Researcher: The target is an antitoxin of the Xre family, from a toxin-antitoxin system, possibly just one domain of it. We start from a 73-residue minibinder.

Target: MKTAFEEYNRIVSSIPDNIRREVDIEMAVSNRIYDLMTQKGLSKAEFARSIGKRPCEITKWLSGQHNFTLSTLAMLSSFFGQPIIIVG

Starting binder: DEKKLISLIKAILPFVKEFAPDEFPEYFKKLKKIIKALKSAKDPKAKALAEHELAKLQLFVKNRVEYKMKKEQ

Here is the predicted structure of the unmutated complex.
Amino acid sequence: MKTAFEEYNRIVSSIPDNIRREVDIEMAVSNRIYDLMTQKGLSKAEFARSIGKRPCEITKWLSGQHNFTLSTLAMLSSFFGQPIIIVG
Amino acid sequence: DEKKLISLIKAILPFVKEFAPDEFPEYFKKLKKIIKALKSAKDPKAKALAEHELAKLQLFVKNRVEYKMKKEQ
């Protein structure tokens, strides 16, 4: 008898590849932003203030589930002085 | 398909409770919002959007549970 987790994995395996890639990208972008924030020694509140946002926005960005606009990614790249994503 | 959704929730809940208990309320809240959107969707576009969000949440939960399980070992 298959475990409940194995059944869950089988069901999820039918999810289209484009959605899987979207989730992977969103998680990677969130992780990158978290790493850069940490490297600058910023708390979530300090980060929010530095870019004129509310802490709830930062929480959303770091969730691994936010679909960022290119404009936001560009602003963050400028703020950190490092790219968030690299196309290529 | 509500039956597949309920089965999926039942399958993952023990693992979320065991490996990511502090995250369980937030995952459950997001799931409830998506289910409400699916049930209230009047047109194909709204339904497709809710289904898209459900698929993303399912993958996110799977990845998070697997990560937590690996860390616990």
């Amino acid at each position: 008898m298959k475990t409940a987790f194995e059944e869950y994995n089988r069901i999820v395996s039918s999810i289209p590849d484009n959605i899987r890639r979207e989730v992977d990208i969103e998680m990677a972008v969130s992780n990158r932003i978290y790493d850069l924030m940490t490297q600058k020694g910023l708390s979530k509140a300090e980060f929010a203030r530095s870019i004129g946002k509310r802490p709830c926005e930062i929480t959303k960005w770091l969730s691994g589930q936010h679909n960022f606009t290119l404009s936001t990614l560009a602003m963050l790249s400028s703020f950190f002085g490092q790219p968030i994503i690299i196309v290529g | 398909d509500e039956k597949k959704l309920i089965s999926l929730i039942k399958a993952i809940l023990p693992f979320v409770k065991e490996f990511a208990p502090d995250e369980f309320p937030e995952y459950f809240k997001k799931l409830k919002k998506i289910i409400k959107a699916l049930k209230s969707a009047k047109d194909p576009k709204a339904k497709a959007l809710a289904e898209h969000e459900l698929a993303k949440l399912q993958l996110f939960v799977k990845n998070r549970v697997e990560y937590k399980m690996k860390k616990e070992q």

What is the site like?

Modeller: It is mostly helical. The binder's first and third helices cover a nonpolar stretch including target Y8, I11, V12, I15, I19, V23 and M27, with acidic E22 and E26 and the G64-Q65 loop nearby. All structures and affinity changes here are computed, with no experimental confirmation. Each candidate is compared with the parent, the best design so far.

Researcher: What does L57A do, in the binder's third helix?

Modeller: Predicted affinity is essentially unchanged. The leucine only grazes target Q65 and the alanine only grazes target Y8, so there seems little to lose. The starting design remains the parent.

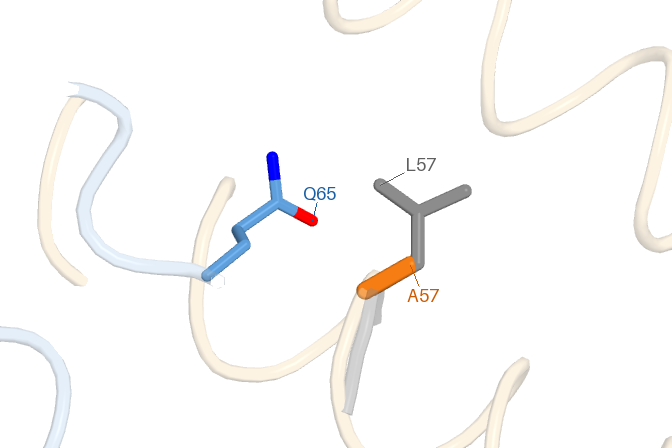
Binder L57A near target Q65, with the old side chain gray, the new one orange and target residues blue. These views use one predicted model apiece and draw its polar contacts as dashes; the description keeps to bonds found in a majority of the models.

Researcher: And S7K+H52F, in the first and third helices?

Modeller: Predicted affinity decreases sharply. Binder S7 hardly reaches target E7, while H52 rests on target I19 and hydrogen bonds to E22. Phenylalanine cannot make that bond, but the candidate has no reliable pose, and neither mutation can be blamed individually.

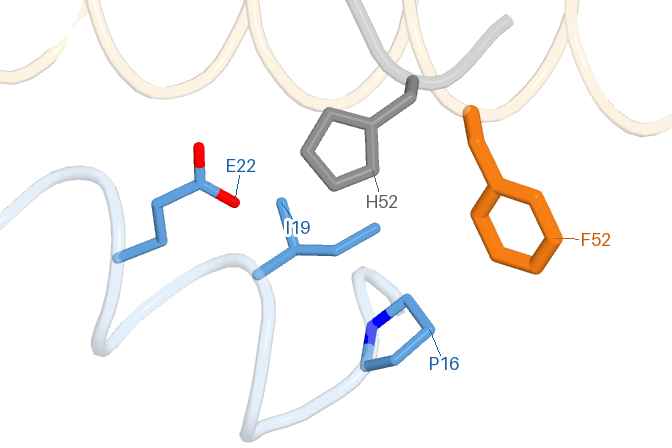
Binder H52F with target P16, I19 and E22.

Researcher: What about K62T, in the third helix?

Modeller: It decreases predicted affinity. The lysine lies against target Y8 and V12, and with threonine the binder cannot be placed confidently. A short, beta-branched side chain may lose that reach and suit the helix less well.

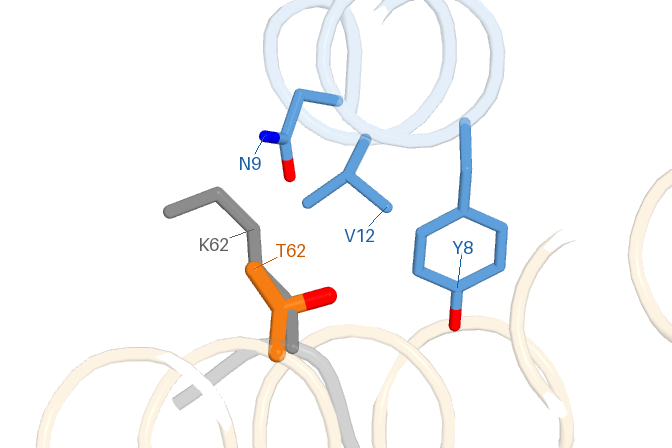
Binder K62T with target Y8, N9 and V12.

Researcher: How does L8I+F60R fare?

Modeller: Predicted affinity increases greatly, and this becomes the parent. In the first helix, I8 keeps the leucine's contact with target I11 and adds Y8. In the third, F60 lies against target G64 and Q65, whereas R60 packs along V23, M27 and Q65, forms a salt bridge with E26 and hydrogen bonds to the G64 backbone. Arginine plausibly fits because its stem covers nonpolar surface while its tip finds polar partners.

The pose also shifts. Binder E26 and Y27, in the second helix, engage target S63, with that glutamate also reaching T59, while binder F15 leaves target A4 and F5. This candidate alone cannot divide the credit between the mutations.

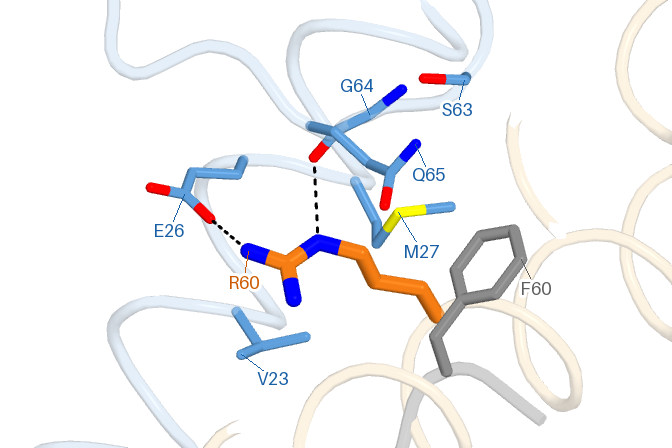
Binder F60R with target V23, E26, M27, S63, G64 and Q65.

Researcher: Back at position 57, what does L57E give?

Modeller: A large decrease in predicted affinity. The leucine still only brushes target Q65, yet the glutamate candidate has no dependable pose. The contacts don't explain this. Since alanine is tolerated in the starting design, the added charge is a likelier cause than the missing leucine.

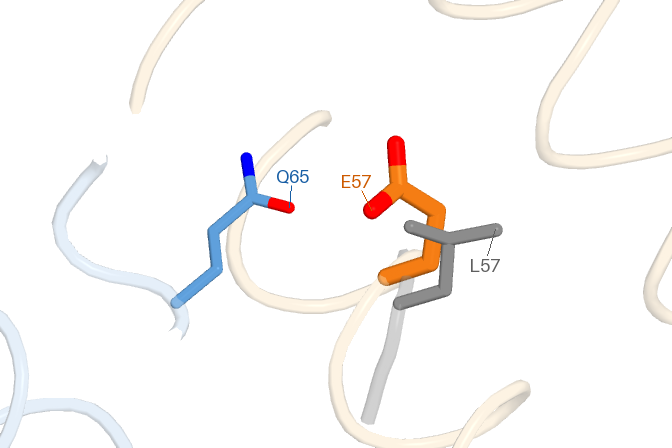
Binder L57E beside target Q65.

Researcher: Suppose the first helix takes I8V.

Modeller: Predicted affinity holds about level. Valine, a carbon shorter, keeps target Y8 but loses I11, a contact that appears dispensable here. The parent keeps isoleucine.

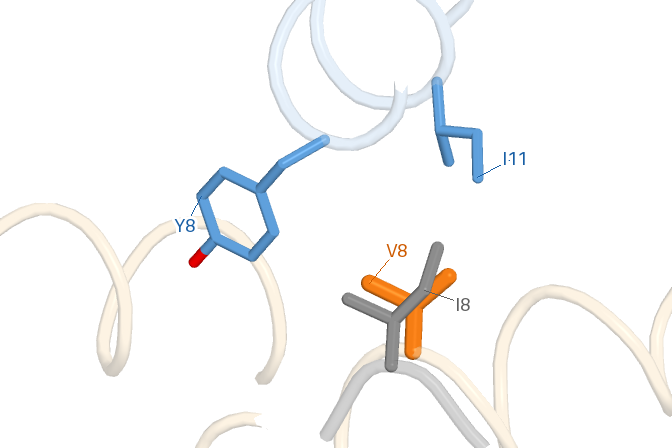
Binder I8V with target Y8 and I11.

Researcher: What happens with Q58E+Y67K, both in the third helix?

Modeller: Predicted affinity decreases. Binder Q58 packs against target Y8, and E58 does too, adding hydrogen bonds. Binder Y67 sits against target N31 and hydrogen bonds to its backbone and to D35, whereas K67 finds no lasting partner. The pose moves, and the second helix loses contacts with target T59 and S63. Either mutation could be responsible.

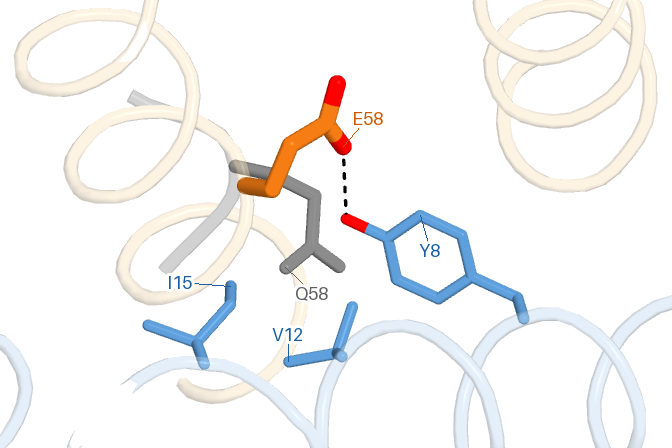
Binder Q58E with target Y8, V12 and I15.

Researcher: And A11G, in the first helix?

Modeller: Here predicted affinity decreases. Neither residue holds a steady contact with the target, although the distant binder R64 loses its hydrogen bond to target S30. Glycine's flexibility may weaken the helix.

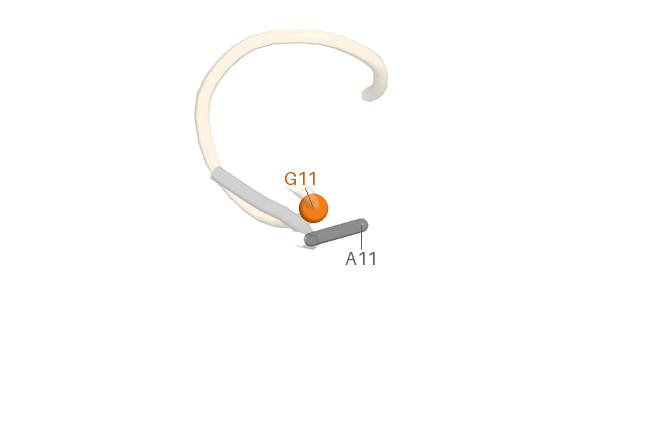
Binder A11G, with the old binder overlaid on the new pose and no target residue close enough to draw.

Researcher: What does R64Y do in the third helix?

Modeller: It leaves predicted affinity about the same. The arginine packs against target M27 and hydrogen bonds to S30, N31 and the L62 backbone, while tyrosine makes no stable contact. The pose shifts and other contacts appear, including binder K30 with target Q65 and binder H52 with target E22, which may compensate. The parent keeps R64.

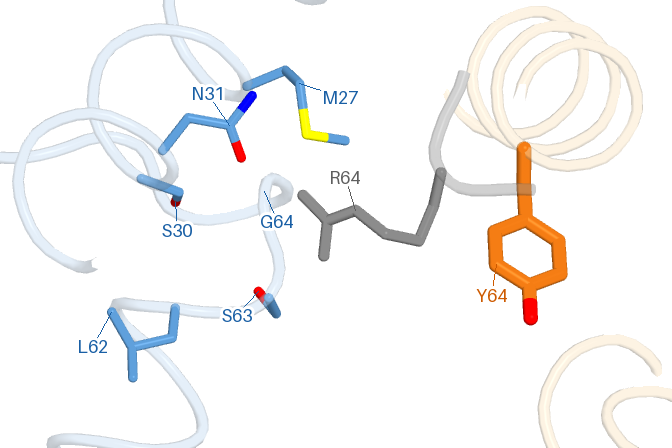
Binder R64Y with target M27, S30, N31, L62, S63 and G64.

Researcher: How about I8V+K56D?

Modeller: Predicted affinity decreases steeply. In the parent, I8 touches target Y8 and I11, and K56, in the third helix, lies along target I19 and V23. The candidate's pose is too uncertain to read. Because I8V alone is neutral, K56D is the main suspect: aspartate lacks lysine's long stem and brings negative charge toward target E22 and E26.

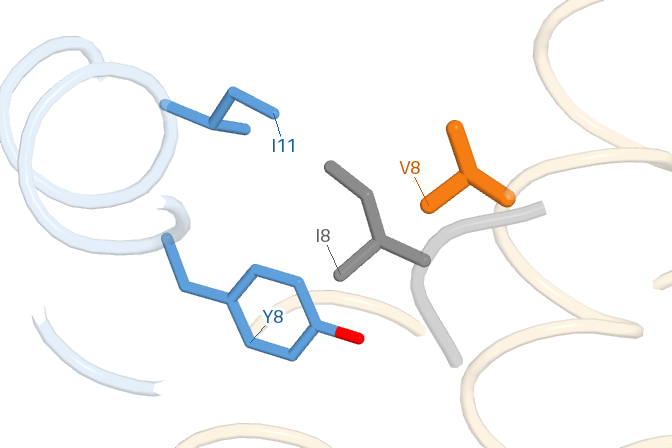
Binder I8V with target Y8 and I11, the candidate overlaid on the parent's pose.

Researcher: What about Q58E by itself?

Modeller: The decrease in predicted affinity is large. Glutamine rests on target Y8, and with glutamate no trustworthy pose emerges. A charge is probably costly beside the nonpolar Y8 and V12. This mutation could therefore account for the decrease with Q58E+Y67K, though why that pair suffers less is unclear.

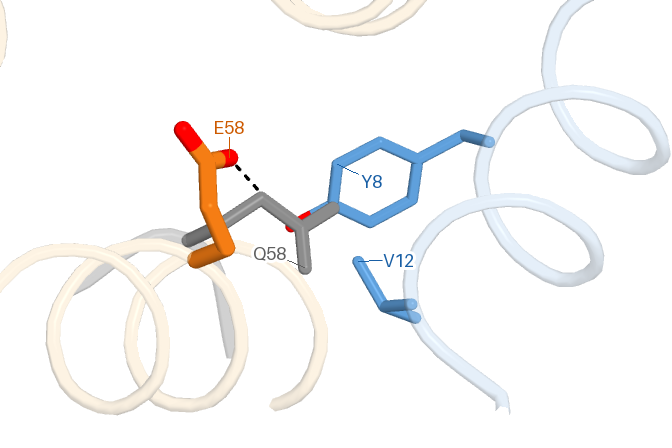
Binder Q58E with target Y8 and V12.

Researcher: Does I12F, in the first helix, change anything?

Modeller: Yes, predicted affinity decreases. Isoleucine packs against target Y8, but the larger phenylalanine keeps no steady contact, perhaps because its ring fits poorly. Binder E26 also loses target T59 and S63, and a new salt bridge from binder D22 to target K44 apparently fails to make up for the losses.

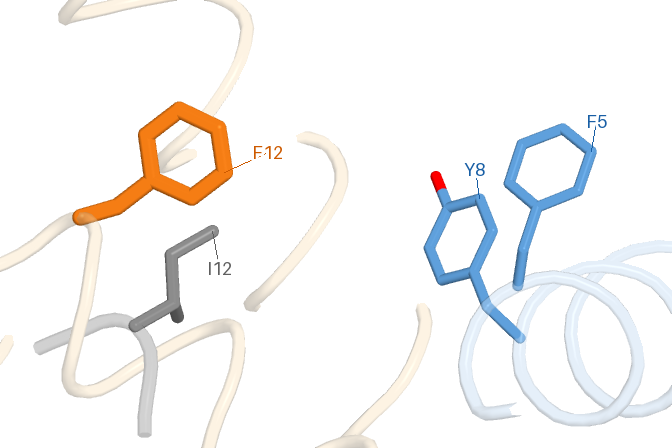
Binder I12F with target F5 and Y8.

Researcher: What comes of K62S?

Modeller: Predicted affinity barely moves, so the parent stays. In this pose the lysine only skims target N9, and serine has no regular partner. K62T comes from the starting design, where the lysine lies against target Y8 and V12, so the position's importance may depend on the pose.

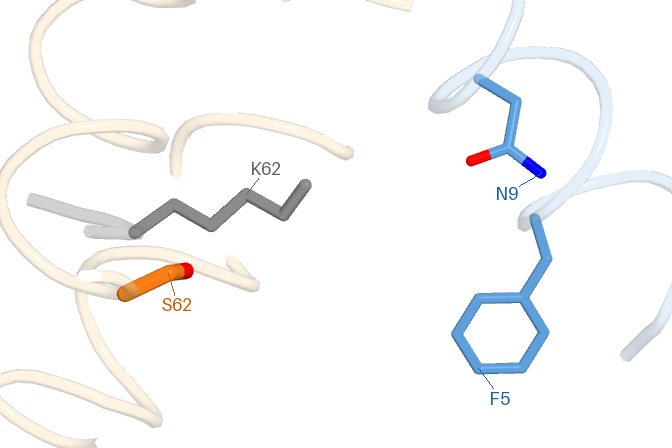
Binder K62S with target F5 and N9.

Researcher: And Q58L?

Modeller: Predicted affinity increases, and the mutation is carried forward. Glutamine packs only against target Y8, whereas leucine reaches Y8, I11 and V12. Binder I8 also gains target A4 and E7, and binder E51 forms a salt bridge with target R10. Together with Q58E, this suggests the patch prefers hydrocarbon to a polar or charged group.

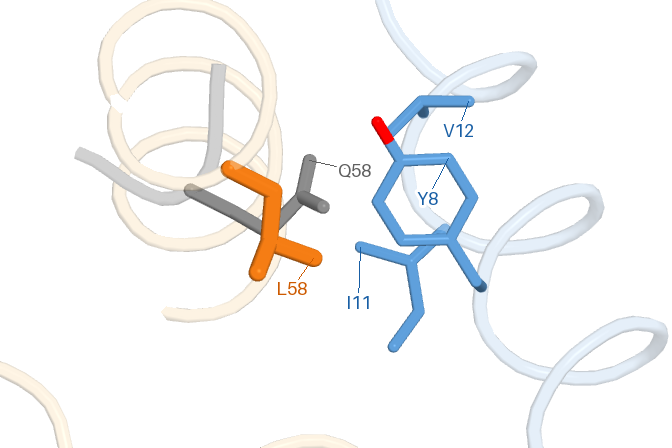
Binder Q58L with target Y8, I11 and V12.

Researcher: What does E2R+A11L do in the first helix?

Modeller: There is no real change in predicted affinity, and neither mutation is kept. Neither position contacts the target steadily, before or after, though binder H52 loses target S14. Tolerance of leucine at 11 fits the idea that glycine's problem is flexibility.

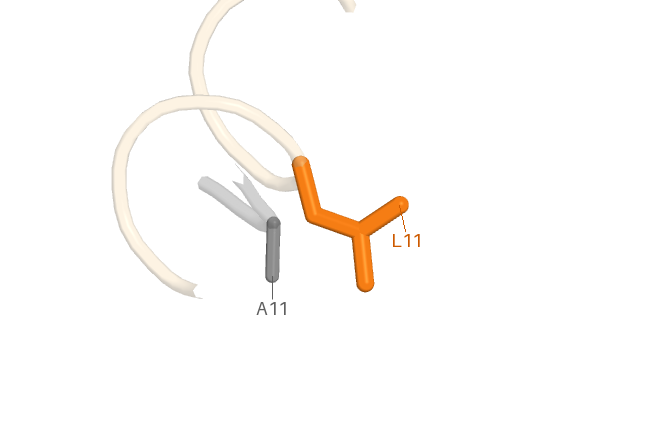
Binder A11L, with no target residue near enough to show.

Researcher: How does E26D+R60V turn out?

Modeller: Predicted affinity decreases substantially. Binder E26 touches target T59 and S63, contacts the shorter aspartate loses. V60 retains only target Q65, giving up arginine's packing on V23 and M27, its salt bridge to target E26 and its bond to G64. The pose shifts, and binder Y27 leaves target S63. Both mutations could contribute.

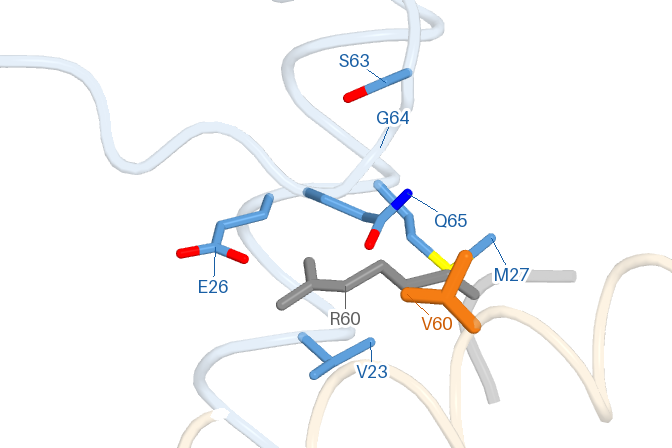
Binder R60V with target V23, E26, M27, S63, G64 and Q65.

Researcher: What if R60F restores the original residue?

Modeller: That brings a large decrease in predicted affinity. Phenylalanine packs against target M27, G64 and Q65, but cannot supply the salt bridge or hydrogen bond, and the pose moves. With I8 still present, this isolates position 60 and suggests arginine supplies much of the benefit of L8I+F60R.

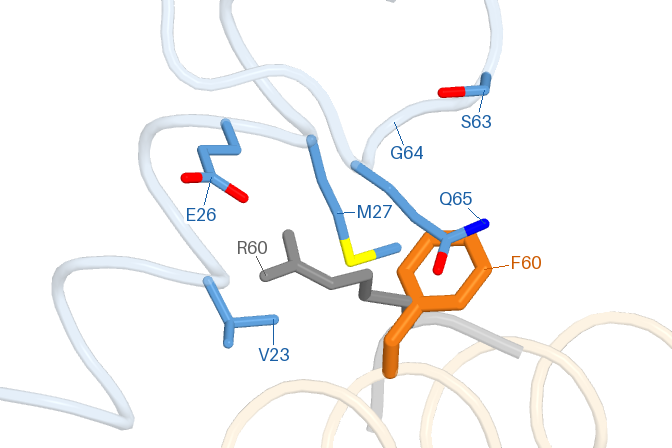
Binder R60F with target V23, E26, M27, S63, G64 and Q65.

Researcher: What about F19H, in the first helix?

Modeller: Predicted affinity decreases markedly, although neither residue has a steady target contact. Elsewhere, binder E26 and Y27 lose packing against target S63, and the salt bridge from binder E51 to target R10 disappears. The phenylalanine may support the binder's own fold in a way the more polar histidine cannot.

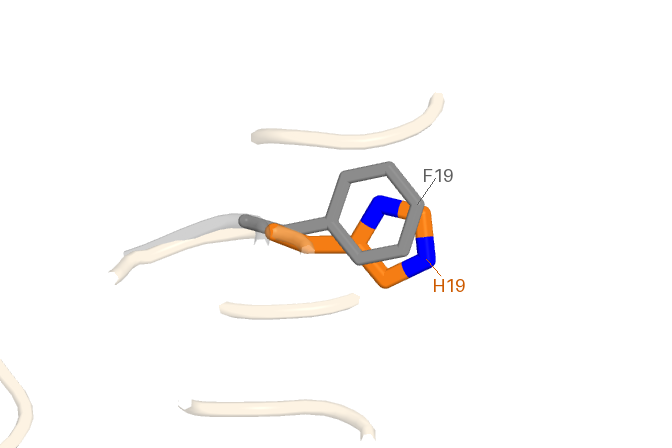
Binder F19H, with no target residue within drawing distance.

Researcher: And F15V, in the same helix?

Modeller: Predicted affinity increases, making this the parent. Neither F15 in this pose nor V15 touches the target consistently, so the effect looks indirect. Binder L5 gains target E7 and binder E23 gains target L62 and S63, while binder I8 loses target A4 and R64 loses its bond to target S30. A smaller side chain may let the helices settle differently, but the contacts don't establish that.

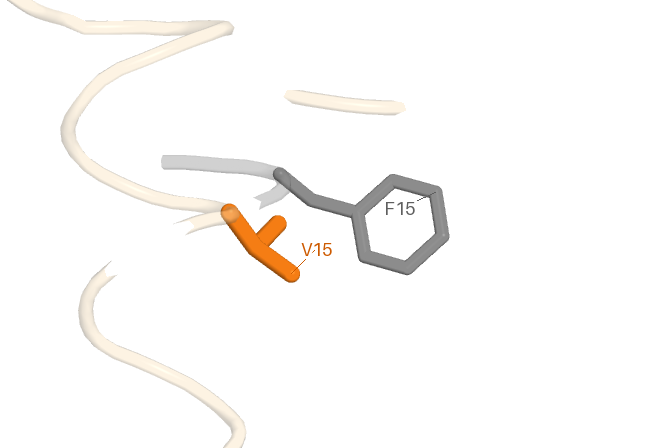
Binder F15V, with no target residue close enough to appear.

Researcher: Which design is best overall?

Modeller: The one carrying L8I+F15V+Q58L+F60R. Its predicted affinity is far above that of the start, and its interface is modelled confidently.

Final binder: DEKKLISIIKAILPVVKEFAPDEFPEYFKKLKKIIKALKSAKDPKAKALAEHELAKLLLRVKNRVEYKMKKEQ

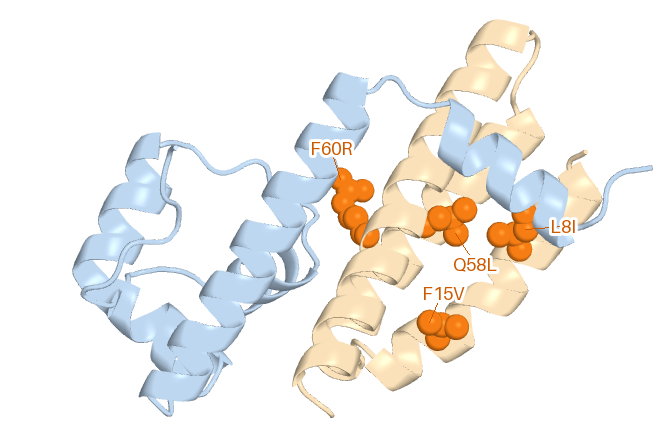
The final complex, with the target pale blue, the binder pale orange and side chains that differ from the start as orange spheres.

Researcher: So what does this target want from a binder?

Modeller: The predictions most clearly favor arginine at binder position 60, spanning target V23 and M27 to meet E26 and the G64 backbone, and leucine at 58, against target Y8 and V12. They accept isoleucine or valine at 8 and prefer isoleucine to phenylalanine at 12. Binder K56 and L59 cover more of the nonpolar stretch, E26 and Y27 meet target S63, and Y67 reaches target N31 and D35, though none of these is varied alone. Away from direct contact, the predictions favor valine at 15 and phenylalanine at 19, while 62 and 64 each tolerate a substitution once R60 is present.

They disfavor glutamate at 57 or 58, probably aspartate at 56, glycine at 11, histidine at 19 and a purely nonpolar side chain at 60.